Mutating a helical minibinder against a bacterial KaiB domain

The target was a bacterial KaiB domain-containing protein, possibly just one domain of it. Its site combined a strand, neighbouring loops and parts of helices, with hydrophobic side chains lying among several arginines.

Target sequence: MDETPRRTYVLRLYVTGTTARSVHAISNARRICDAHYTDDYELEVIDLYQHPEAAREHQIIAAPTLVKIMPGPIRRIIGDLSDEPRALEALGIVQRKSTNRTGKDD

Starting binder, 71 residues: SSEREKLIEEIKMMKKFLVEQKKMFDKLVKENEKGEAGDLGQSMEDTREDYEEFMAEFRKMIKEKEEELNS

All structures and effects on binding described here were computed by a predictive model, not measured at the bench. Each trial mutated the parent, meaning the best binder so far, and was compared with it.

Trial 1 was M13A, at a first-helix methionine with no consistent target contact. Predicted affinity was essentially unchanged, and the parent stayed. The alanine found no partner either, suggesting that this side chain contributed little.

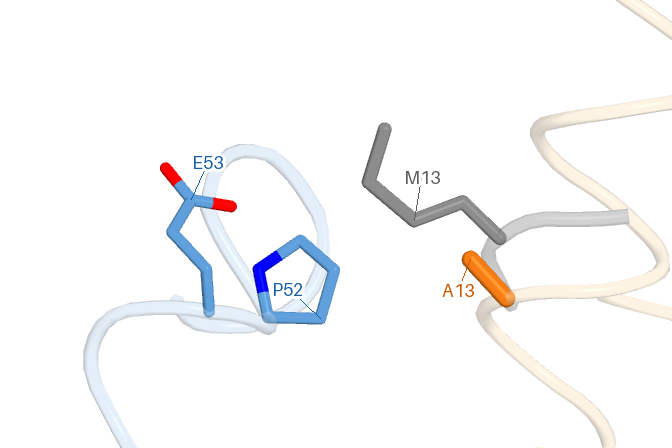
M13A near target P52 and E53, with the old side chain gray, the new one orange and target residues blue. The close-ups each come from a single predicted structure, whose polar contacts are dashed; the text follows the consensus of the predictions, so the two can differ.

Trial 2 was G41T + D50F. In the binder's loop, G41 had only grazed target I77, I78, R86 and A90, while D50 in the second helix had formed a salt bridge with target R21. The pair ranked higher and became the parent. T41 hydrogen-bonded to the backbone of target R76, and F50 lay against target I78 and G79. Binder D39 and E53 gained salt bridges to target R76 and R21 respectively, although the loop lost earlier hydrogen bonds to target I78 and R86. Either anchoring the strand or covering its hydrophobic surface could explain the gain.

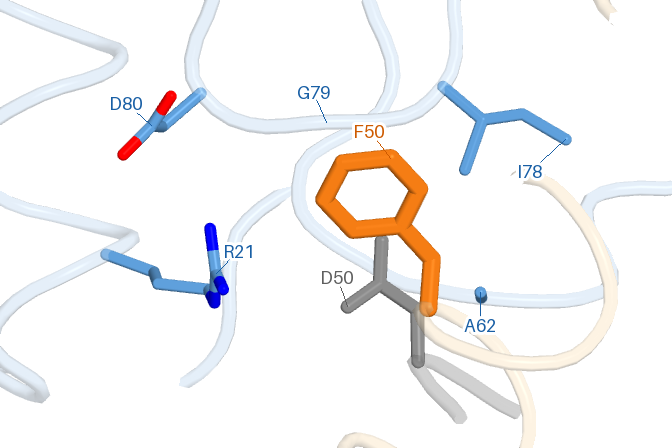
D50F beside target R21, A62, I78, G79 and D80.

Trial 3, Q42N, shortened a loop glutamine that rested on target I78 and hydrogen-bonded to its backbone. Predicted affinity rose sharply, and the mutation was kept. N42 made the same contacts, but binder D39 now touched target I74 and paired backbone to backbone with target R76. The shorter amide probably let the loop settle better along the strand.

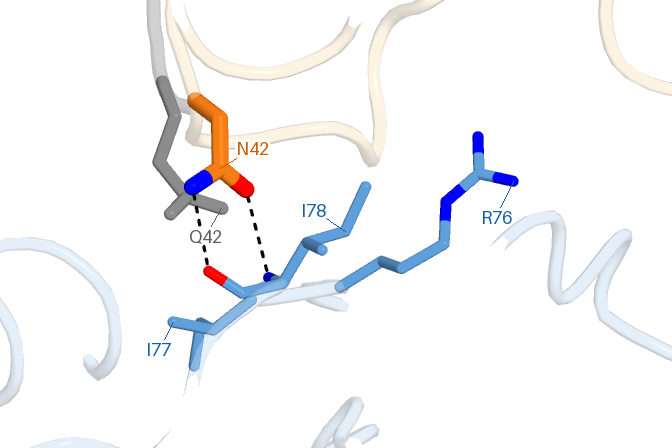
Q42N beside target R76, I77 and I78.

Trial 4 was E53D + F54I in the second helix. Binder E53 had bridged to target R21, and F54 had covered target T16, A62 and A63. The design ranked far lower and was dropped. The binder could not be placed reliably, so its new contacts were unknown, and neither mutation could be blamed alone.

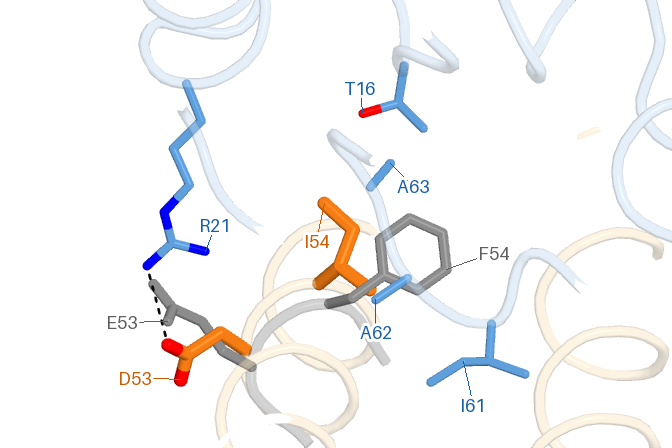
E53D + F54I with target T16, R21, I61, A62 and A63.

Trial 5, E33A, replaced a first-helix glutamate lying away from the interface. The ranking hardly moved, so the parent remained. A33 also stayed clear of the target, which likely explains the indifference, though binder M24 picked up a contact with target I61.

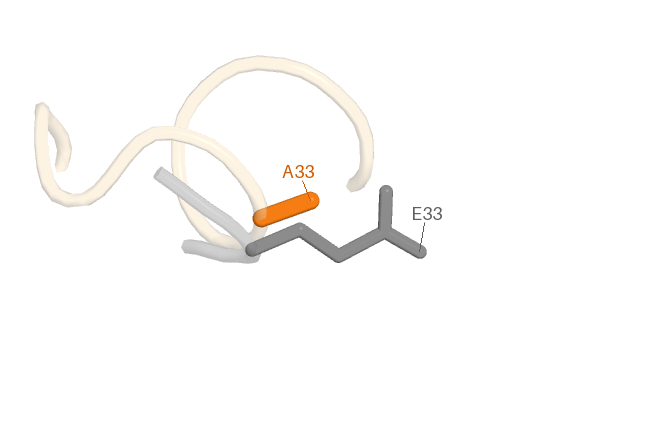
E33A, with no target residue near enough to draw.

Trial 6 was T47M, at a second-helix threonine sitting against target I78. The modelled interface deteriorated badly, and threonine was retained. M47 still touched I78, but binder Q21 lost its hydrogen bond to the backbone of target I61, and packing shifted in both the first helix and the loop. The longer side chain may have nudged the binder out of a snug fit.

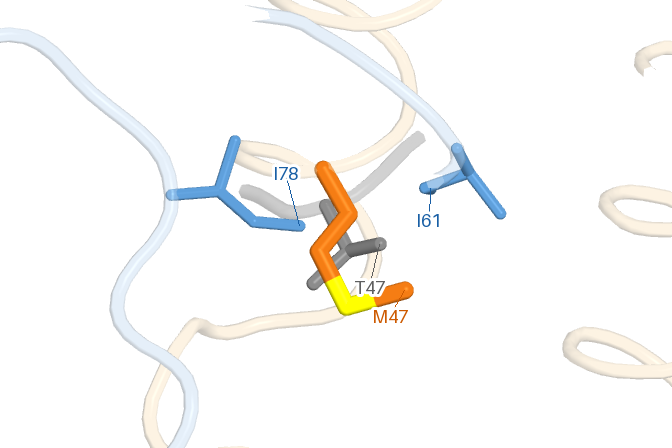
T47M beside target I61 and I78.

Trial 7, L40H, changed a loop leucine that also leaned on target I78. It was predicted to impair binding and was discarded. H40 had no lasting contact, and its neighbours D39 and T41 lost their packing against target I74 and R75 respectively. A more polar ring was presumably a poor match for the isoleucine.

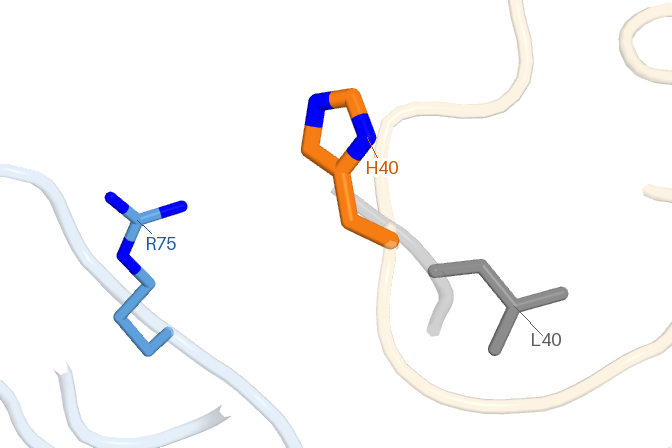
L40H near target R75, with the old binder laid onto the new pose.

Trial 8 was K27Q, at a first-helix lysine that just brushed target Q59. Predicted binding stayed about level, leaving the parent in place. Q27 made no regular contact, so the charge at this peripheral position seemed dispensable.

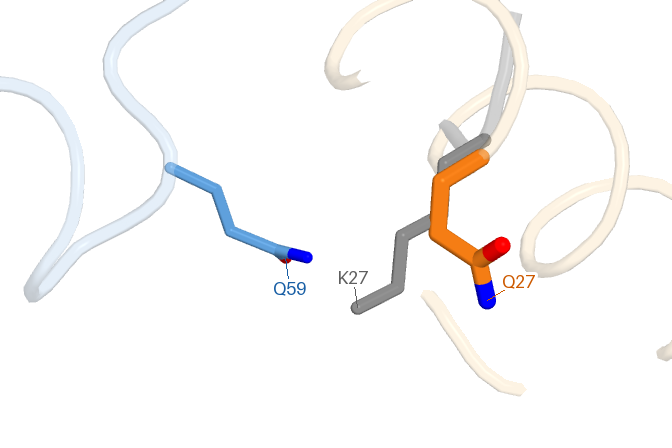
K27Q near target Q59.

Trial 9 was F25W + F54I. F25, in the first helix, had touched target I61, while F54 had lain over target T16, A62 and A63. Predicted affinity fell steeply, and both mutations were dropped. The new residues kept those partners, but binder Y51 lost target I61 as binder L28 gained it, and binder T41 lost target I77. A bulkier tryptophan, a branched isoleucine or both may have disturbed the fit.

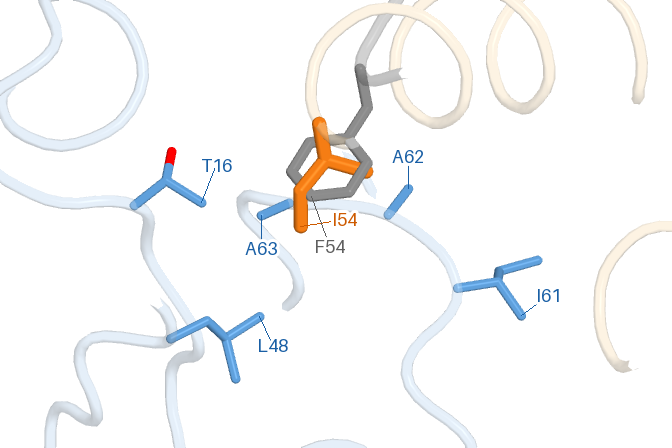
F54I among target T16, L48, I61, A62 and A63.

Trial 10, M61Y, replaced a second-helix methionine that had no stable contact in the parent. The modelled interface improved, and this design became the parent. Y61 settled against target Y49, plausibly because a broad ring suited that aromatic surface. Contacts also shifted elsewhere, with binder L40 reaching target R76 and binder Q21 losing its bond to the backbone of target I61. Losing that bond was therefore unlikely to explain the T47M result by itself.

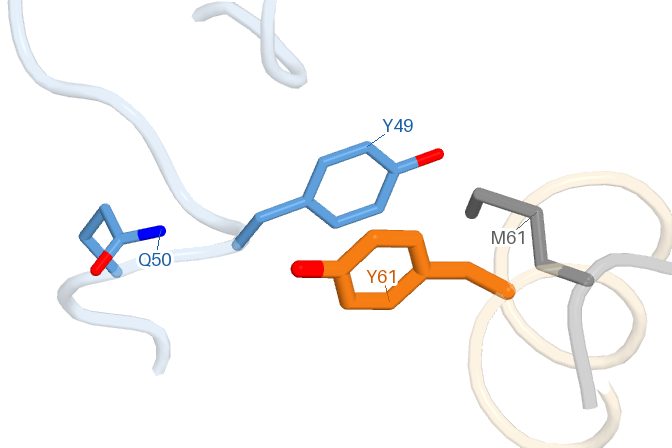
M61Y beside target Y49 and Q50.

Trial 11 was F50L + Y61Q, removing the ring on target I78 and G79 and the ring on target Y49. The pair was expected to hurt binding and was not kept. L50 held the same partners, whereas Q61 scarcely reached Y49. That pointed toward the glutamine, although a cost from the smaller leucine could not be excluded.

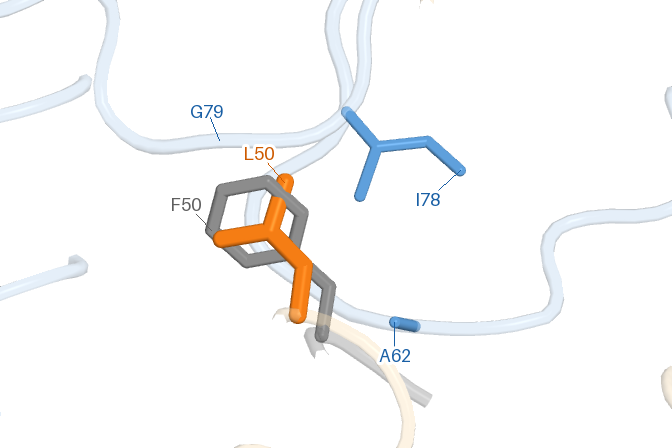
F50L beside target A62, I78 and G79.

Trial 12 was D39Y. This loop aspartate had touched target I74 and R76, holding the latter through both a salt bridge and a backbone hydrogen bond. The variant ranked lower and was set aside. Y39 only skimmed R76, while binder L40 and T41 lost packing against target R76 and I77 respectively. Either the missing charge or the added bulk could have loosened the loop.

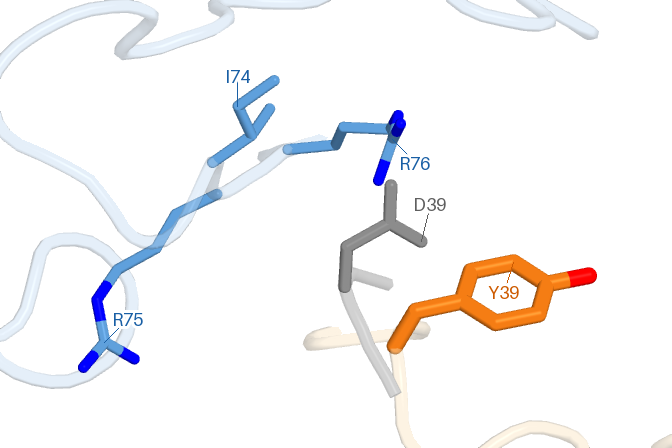
D39Y beside target I74, R75 and R76.

Trial 13, F54L, altered a ring that by then touched target T16, L48, I61, A62 and A63. Predicted affinity fell a long way, so phenylalanine stayed. Leucine retained only A62, binder Y51 lost target I61, and binder K16 came near the like-charged target R56. As a single mutation, this supported what the isoleucine variants had suggested: an aliphatic side chain probably filled this spot less well than a flat ring.

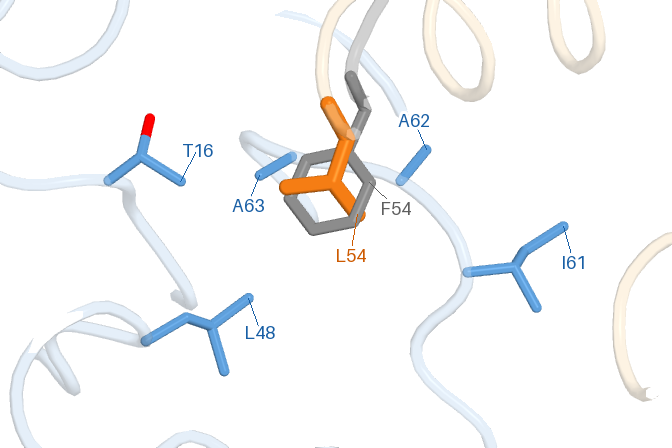
F54L among target T16, L48, I61, A62 and A63.

Trial 14, D39A, returned to the aspartate that engaged target I74 and R76. It ranked about the same, and the parent was unchanged. A39 gave up the salt bridge but preserved the I74 contact and the backbone bond to R76. Backbone pairing thus appeared to matter more than charge, making bulk the likelier problem with tyrosine.

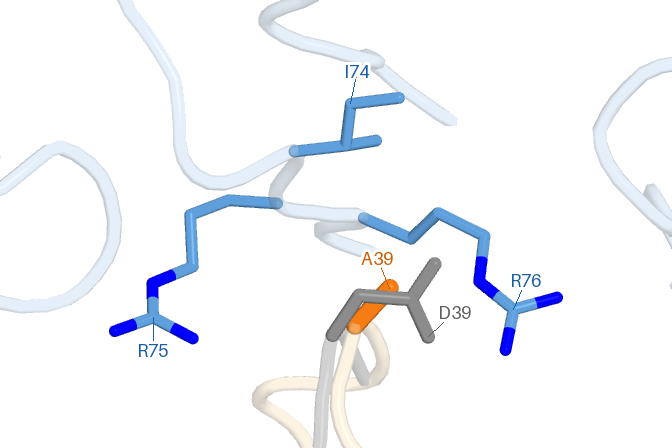
D39A beside target I74, R75 and R76.

Trial 15 was Y61I, at the tyrosine resting on target Y49. The modelled interface deteriorated, and tyrosine was retained. The isoleucine still touched Y49, so the contacts alone did not explain the decline. A preference for an aromatic partner would fit methionine, glutamine and isoleucine alike.

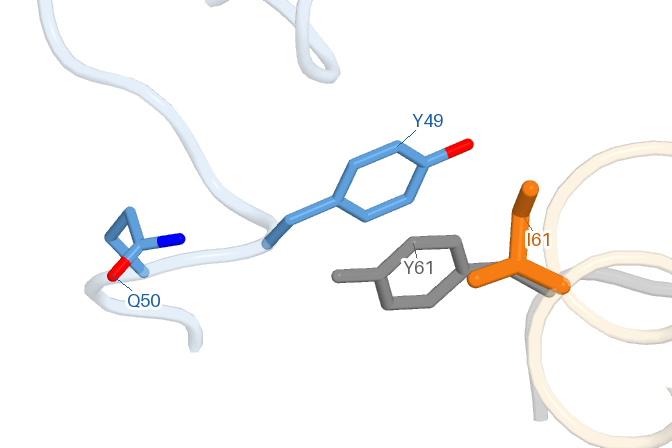
Y61I beside target Y49 and Q50.

Trial 16 was Y51H + F54H in the second helix. Y51 had touched target I61, and F54 had spanned target T16, L48 and I61 through A63. Predicted affinity held roughly steady, and the parent stayed. H51 remained on target I61 and hydrogen-bonded to its backbone, while H54 touched target I61 and A62 and bonded to the backbone of target A63. Flat rings with new hydrogen bonds may have offset the reduced hydrophobic contact, though neither histidine was tried alone.

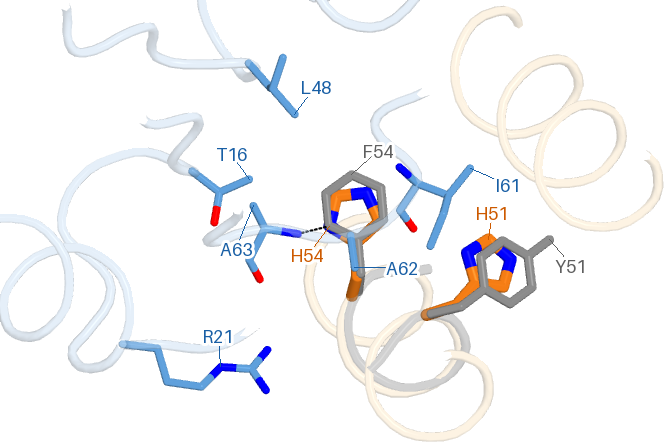
Y51H + F54H with target T16, R21, L48, I61, A62 and A63.

The best design overall came from trial 10 and carried G41T + Q42N + D50F + M61Y. It ranked far higher than the start, and its interface was predicted with confidence.

Final sequence: SSEREKLIEEIKMMKKFLVEQKKMFDKLVKENEKGEAGDLTNSMEDTREFYEEFMAEFRKYIKEKEEELNS

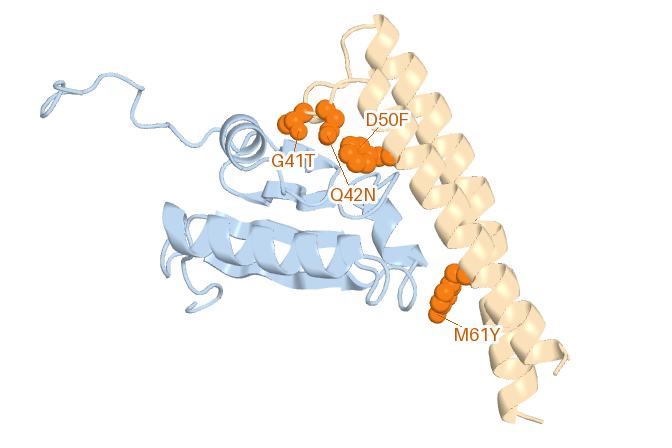
The whole final complex, with the target pale blue, the binder pale orange and side chains that differ from the start as orange spheres.

Against this target, the predictions favored a binder loop fitted closely to the strand from target R76 to I78. That meant a small residue at binder position 39, hydrophobic leucine at 40, and short hydrogen-bonding side chains at 41 and 42, especially asparagine at 42. Compact T47 and aromatic F50 on the binder covered target I78, although the benefit of F50 was never separated from that of T41.

Further along, they favored rings at binder positions 51 and 54 over the target's I61 to A63 loop, with paired histidines tolerated, and tyrosine at binder position 61 against target Y49. Binder F17, Q21, M24 and F58 added contacts, and binder D46 and E57 formed salt bridges with target R86 and R21 respectively, but none of these was varied. Binder positions 13, 27 and 33 tolerated the changes tried. The choices to avoid, as modelled, were bulk at 39 or 47, histidine at 40, and aliphatic replacements for the rings at 61 and, above all, 54.